# A nanobody against bacterial bleomycin resistance protein

Target, bleomycin resistance protein: MTTFTALRPVLWTENIDETIGFYTRILGFTLMGRNDDWQWASIRKDDIQIMLSQPNAHEKKEGIGFTGSFYFNVDDVDDLWEDLKTKAKICYEIETFDWDMREFAVYDNNGYILQFGQPVDNIGNTE

Starting nanobody (VHH): QVQLVESGGGLVQAGGSLTLSCVASGRTSSISQMGWFRQAPGKEREFVAAIYWSTGSTNYADSVKGRFTISRDDAKNTVYLQMNSLKPEETAVYYCAALVILFGPDPVTSESYWGQGTQVTVSS

Co-folded model of the target and the binder:
Amino acid sequence: MTTFTALRPVLWTENIDETIGFYTRILGFTLMGRNDDWQWASIRKDDIQIMLSQPNAHEKKEGIGFTGSFYFNVDDVDDLWEDLKTKAKICYEIETFDWDMREFAVYDNNGYILQFGQPVDNIGNTE
Amino acid sequence: QVQLVESGGGLVQAGGSLTLSCVASGRTSSISQMGWFRQAPGKEREFVAAIYWSTGSTNYADSVKGRFTISRDDAKNTVYLQMNSLKPEETAVYYCAALVILFGPDPVTSESYWGQGTQVTVSS
Repeated sequence: MTTFTALRPVLWTENIDETIGFYTRILGFTLMGRNDDWQWASIRKDDIQIMLSQPNAHEKKEGIGFTGSFYFNVDDVDDLWEDLKTKAKICYEIETFDWDMREFAVYDNNGYILQFGQPVDNIGNTE
Repeated sequence: QVQLVESGGGLVQAGGSLTLSCVASGRTSSISQMGWFRQAPGKEREFVAAIYWSTGSTNYADSVKGRFTISRDDAKNTVYLQMNSLKPEETAVYYCAALVILFGPDPVTSESYWGQGTQVTVSS
């Protein structure tokens, strides 16, 4: 059986400099490399790698058509919420759900939904 | 290790047409995109057109949309740029270029490969 060892999504963006800024300055990613001639970038936070690229003609014609989200497991979702809640456009506010996850979501500067969650078993007891 | 060789440049009158071609060799299976850039005297190099190697999807600079067409011949590892309705300001050295994305264990990086360039001169 083949083992999958990594997933590295490509996010399409018309505004690569602005998107690098959002992910590095607001979410704390590190810019790992960029190619200005091709409007391409690679960013990373911890074990998460994302590529950024300008859309091709097909994608520009239809706009950004991604209807899903990116879900990040994090080690302290409450701390992240307190940091991000005034810095990013909120999709939904922090809440503990019936699936035993505490999570919230924001939009990135392109409109992609970014979800952040922490298992309840990993949350310290805070009132 | 990608080598790119352009051909088809030359002198053409404004409103005329020209076809550039670029043959890729070497490790061509690693190419993500191929395309064309141009550099006029005293100007920075600018993007003209690109084609995704696997899908054939294309992208164009706004200044050339509707007049230029990029296409490919997979069997020959060749990319073409058909340039119609040429304007004097499009006089430049045109470079074939390839983007290779290196999907190593960590981190993902990219490399650009360039041809030597071919002169296109559009007389008014």

The site spans target strands carrying M32, N35, W40, S42, R44, Q49 and M51, and loops carrying R8, D37, W38 and N56. The binder's CDR3 lies across the strands, CDR1 and framework residues meet target D37 and W38, and CDR2 sits by target N56 and A57. Numbering runs sequentially along each chain, without an antibody scheme.

All structures and binding changes here are computed, not measured. Each design builds on the current lead, initially the starting nanobody.

## CDR2 and the target stretch from S53 to A57

The first design makes T58M and T109Y. Predicted affinity for the target: about the same. In CDR2, position 58 hydrogen-bonds to target A57 backbone to backbone, which methionine does just as threonine does. Position 109 in CDR3 only grazes target W40 either way. Binder F103 gains a backbone hydrogen bond to target R8, but neither change is kept.

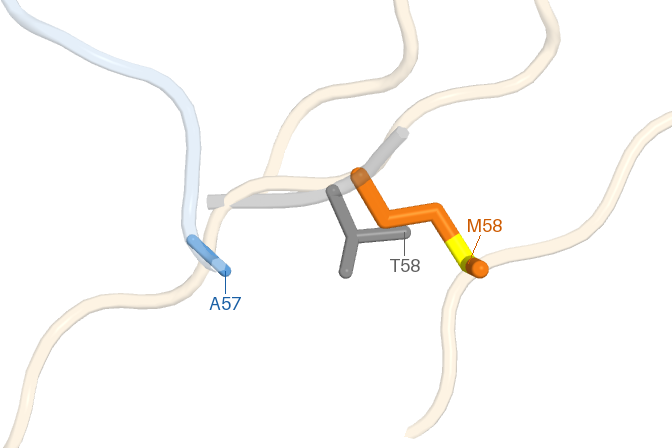
T58M beside target A57, with the old side chain gray, the new one orange and target residues blue. Each close-up shows one of several predicted models, with close polar atoms joined by dashes; the description keeps to bonds found in a majority of the models.

After Q33R and Y52W, the predicted affinity is higher. In CDR1, Q33 simply rests on target W38. The longer arginine, rich in hydrogen-bond donors, keeps that packing and also bonds to the W38 backbone and target S53. In CDR2, Y52 lies against target W12 and N56, whereas the broader tryptophan covers target Q54, P55 and N56. Either change could supply the gain, and both enter the current lead.

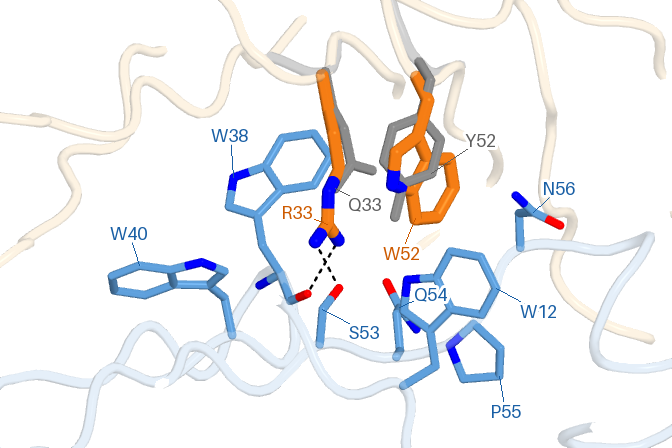
Y52W and Q33R with target W12, W38, W40 and S53 to N56.

## The base of CDR3 at target N35 and W38

With G35V and S112F in place, the binder is predicted to bind far worse. In the current lead, G35 of CDR1 skims target W38, while S112, late in CDR3, hydrogen-bonds to target N35 and W38. The new design cannot be placed reliably on the target, so crowding by the larger side chains is only an inference. Both changes are dropped.

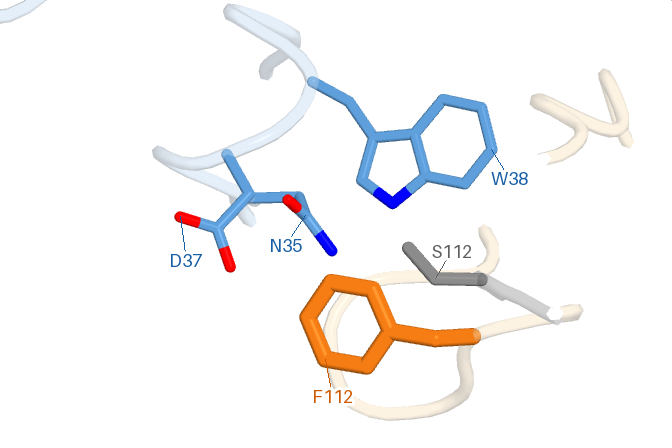
S112F with target N35, D37 and W38.

Next come A97L and S112H. Predicted affinity: much worse. A97, at the start of CDR3, nestles against target W38, so both changes add bulk around the same tryptophan. Histidine can form hydrogen bonds, but may not fit where serine does. No dependable bound structure emerges to test that idea, and the current lead stands.

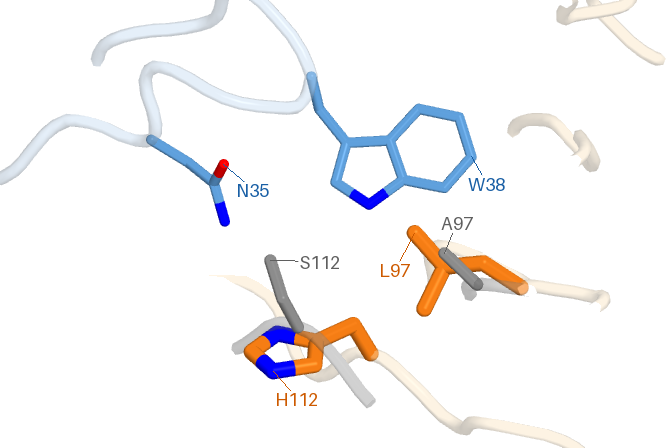
S112H and A97L with target N35 and W38.

After S57L, T58H and S112Y, the computed affinity is far lower. Beforehand, binder S57 packs against and hydrogen-bonds to target N56, T58 holds the backbone of target A57, and S112 bonds to target N35 and W38. The new complex is again too uncertain to read. A larger residue at 112 is the recurring suspect, though the CDR2 changes may contribute. None is kept.

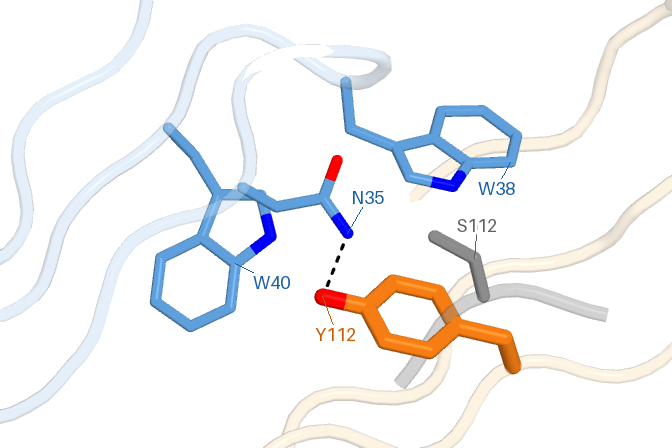
S112Y with target N35, W38 and W40.

## The middle of CDR3 on the target strands

With P107A in place, the binder is expected to bind better. Alanine keeps proline's packing against target M32. Nearby, binder F103 settles onto target R8, and D106 gains a backbone hydrogen bond to target R44 while losing its salt bridge there. Binder D106 and V108 both lose hydrogen bonds to target Q49. These mixed shifts do not clearly explain the gain, though removing the proline ring may let the loop sit more comfortably. A107 joins the current lead.

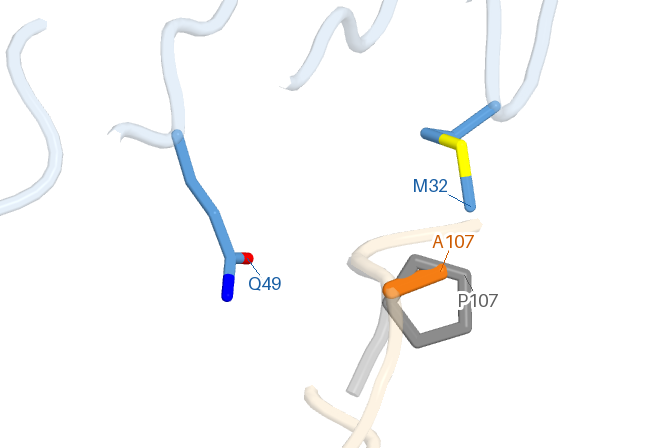
P107A with target M32 and Q49.

The next design combines S57G, I101L and G104S. Predicted affinity: improved. Glycine at 57 gives up most of the contact with target N56, and leucine at 101 packs against target W40 as isoleucine does. Position 104 goes from brushing target R8 to hydrogen-bonding with it through the backbone, which suggests a shift in the loop. Binder R33 and W52 gain contacts with target Q54, and P105 a backbone bond to target Q49, while F103 leaves target R8. All three changes carry forward, with their individual shares unknown.

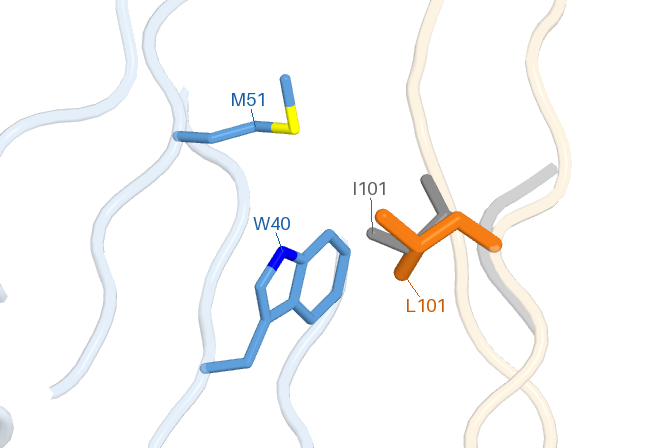
I101L with target W40 and M51.

## Around target W38, Q54 and N56

After M34V, the modelled affinity is essentially unchanged. This CDR1 position hardly reaches target W38 with either hydrophobic side chain, so the interface probably has little stake in the choice. The current lead keeps M34.

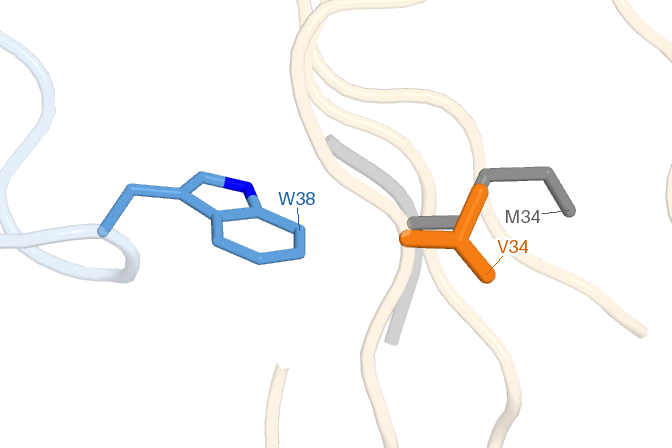
M34V beside target W38.

With N59I, A98W and S112I in place, predicted binding is far weaker. Position 59 in CDR2 stays marginal, and tryptophan at 98 in CDR3 loses even alanine's light touch on target W38. I112 packs against target W38 but cannot make serine's side-chain hydrogen bond to target N35. Framework R45 loses its salt bridge to target D37, binder R33 its bond to target Q54, and W52 its packing on target N56. Such scattered losses suggest that the nanobody is pushed out of position, and the design is set aside.

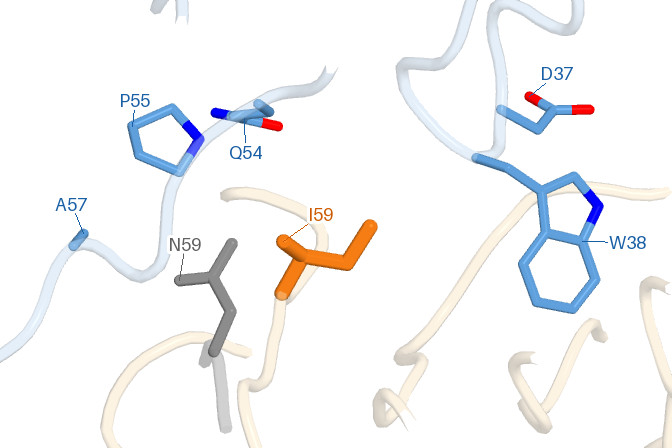
N59I with target D37, W38, Q54, P55 and A57.

T55S is tried alone. Predicted affinity: roughly maintained. Threonine at this CDR2 position has no consistent target contact, and serine only skirts target N56, so the missing methyl group seems to matter little. T55 stays.

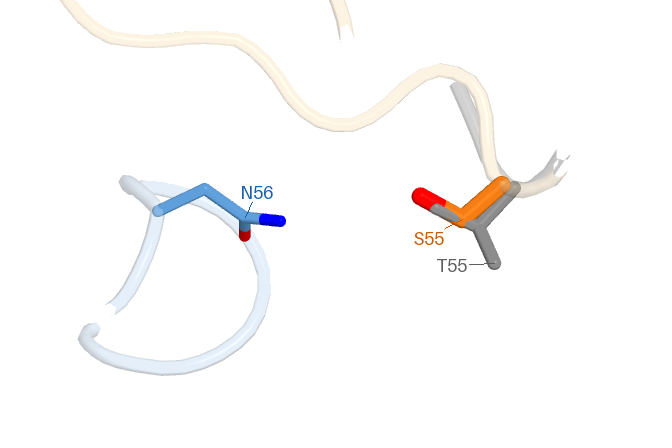
T55S beside target N56.

After W52M and V108I, the predicted affinity is lower. Flexible methionine fails to reproduce the flat ring's packing against target Q54 and N56, and binder R33 loses its bond to target Q54. In CDR3, isoleucine retains valine's packing against target R8, W40 and M51 and its backbone bond to target S42. The contacts point to W52M as the likelier cost, but both changes are discarded.

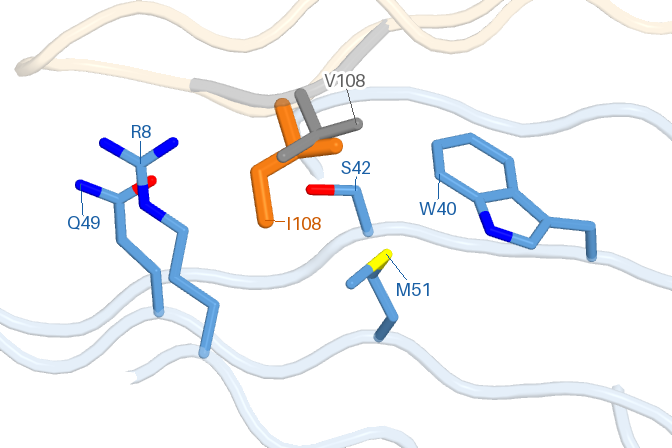
V108I with target R8, W40, S42, Q49 and M51.

With R33D and G57N in place, the binder is expected to bind worse. Aspartate still touches target W38, but this short, negative side chain cannot donate arginine's hydrogen bonds to the W38 backbone or to target S53 and Q54. Binder W52 also slips off target Q54. N57, like glycine, scarcely meets target N56, so the loss probably comes from position 33. The current lead is unchanged.

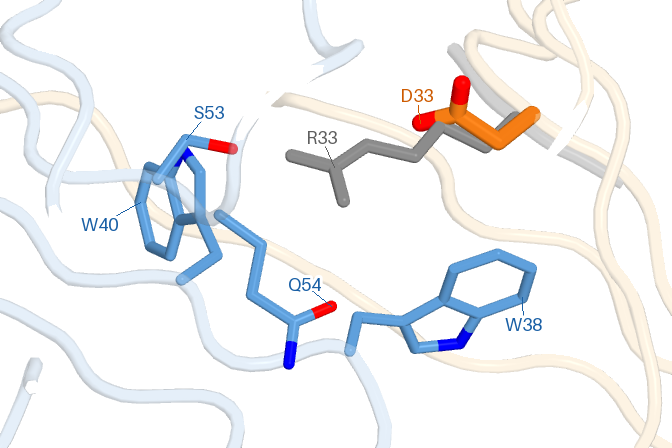
R33D with target W38, W40, S53 and Q54.

## CDR3 around target W40

L99F, L101R and D106G go in together. Predicted affinity: about level. Phenylalanine extends position 99's packing from target W38 to target N35 and W40 as well. R101 still lies against target W40, as arginine's long side chain allows. G106 keeps the backbone bond to target R44 but lacks the salt bridge, which D106 has regained in the current lead. Gains and losses may cancel, and none of the changes is adopted.

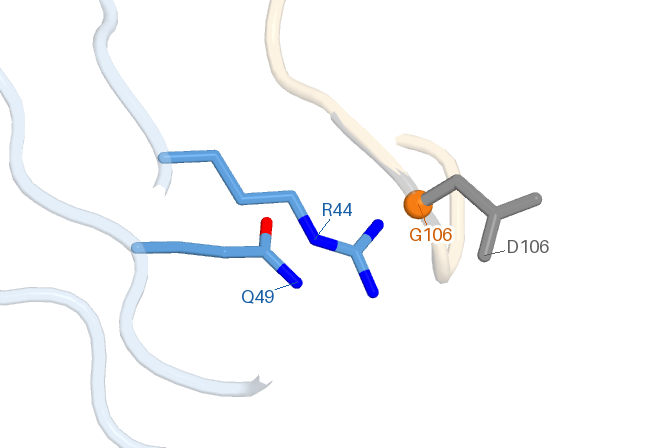
D106G with target R44 and Q49.

After L99F and S112R, the computed affinity is lower. F99 again spreads over target N35, W38 and W40. R112 trades serine's hydrogen bond to target N35 for a salt bridge with target D37, but binder R45 loses its own bridge to that aspartate, and S110 its bond to target N35. The new charge pair appears merely to displace an existing one. Neither change is kept.

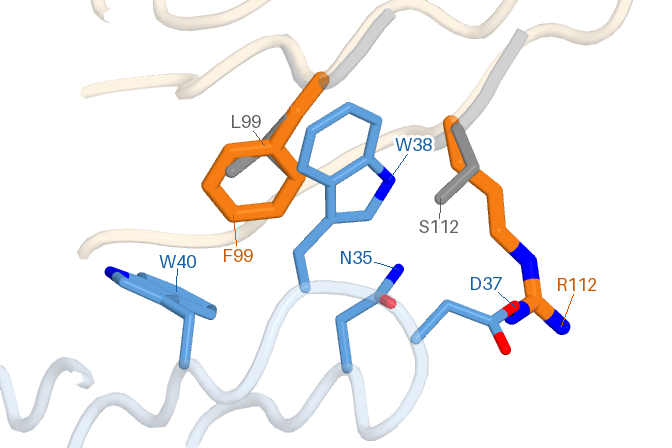
L99F and S112R with target N35, D37, W38 and W40.

With S104L and T109Y in place, the binder is predicted to bind better. Leucine preserves the backbone bond to target R8, which evidently needs no serine hydroxyl. Y109, like threonine, only brushes target M32 and W40. Binder W52 gains packing on target P55, and D106 loses its salt bridge to target R44. The contacts leave the improvement largely unexplained. Both changes enter the current lead.

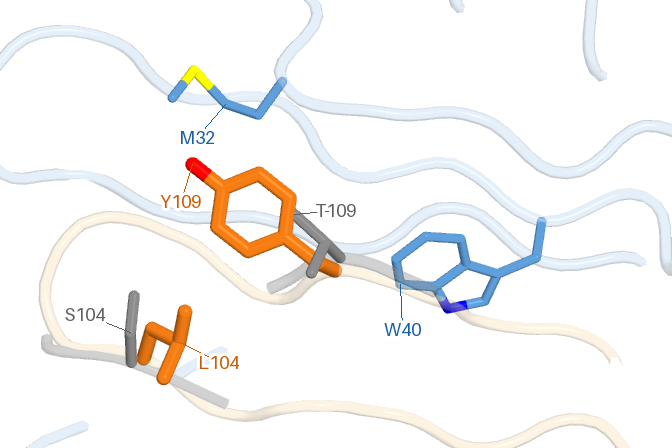
S104L and T109Y with target M32 and W40.

Another design pairs S110L with S112F. Predicted affinity: sharply reduced. Both serines hydrogen-bond to target N35, and neither replacement does, although L110 still packs against target W40 and F112 against target N35 and W38. Despite some new contacts elsewhere, binder F103 leaves target M51, and L104 and P105 lose their backbone bonds to target R8 and Q49. Bulk near the base of CDR3 seems to unseat its middle, and the design is dropped.

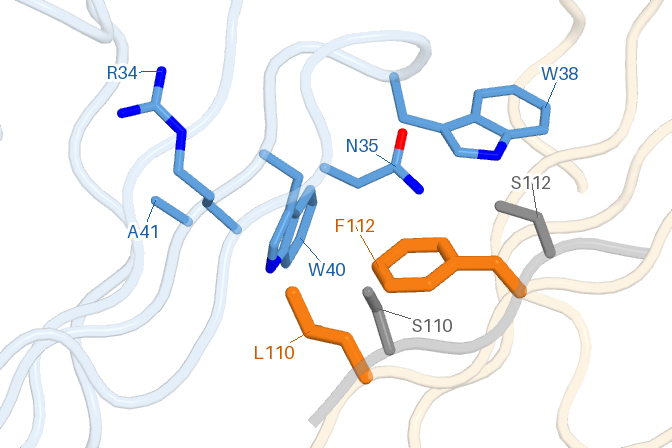
S110L and S112F with target R34, N35, W38, W40 and A41.

## The whole interface

The best design overall: QVQLVESGGGLVQAGGSLTLSCVASGRTSSISRMGWFRQAPGKEREFVAAIWWSTGGTNYADSVKGRFTISRDDAKNTVYLQMNSLKPEETAVYYCAALVLLFLPDAVYSESYWGQGTQVTVSS

It carries Q33R, Y52W, S57G, I101L, G104L, P107A and T109Y. It is predicted to bind far better than the starting nanobody, with moderate confidence in the modelled interface.

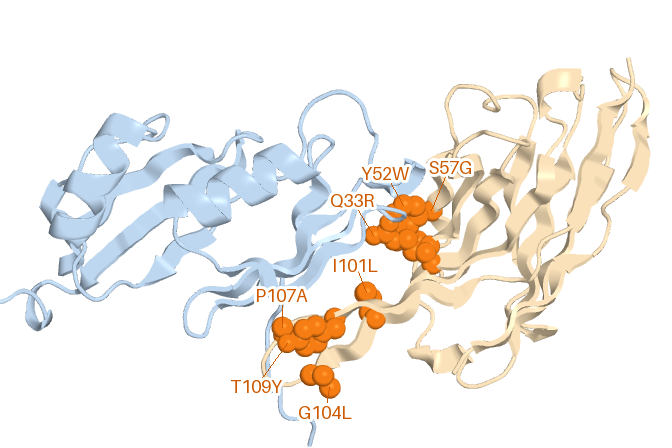
The final complex, with the target pale blue, the binder pale orange and side chains that differ from the start as orange spheres.

The predictions favor a binder that covers the target's W38 and W40 with nonpolar surface: binder F37, A97 and L99 against the former, and L101 and V108 against the latter, with F103 and V108 on target M51. They also favor a long hydrogen-bond donor at binder position 33 together with a broad aromatic ring at 52, and alanine over proline at 107. CDR3 holds target R8, S42, R44 and Q49 through backbone bonds, so its shape may matter more than the charge at 106. Leucine at 104 and tyrosine at 109 are favored as a pair, while the conservative changes at 34 and 55 make little difference.

Near target N35, the predictions favor small polar side chains, serine at binder 110 and 112, with the salt bridge from framework R45 to target D37 left intact. The main thing to avoid is bulk at 112. Every design that enlarges it is predicted to bind worse, usually far worse, although each also carries other changes.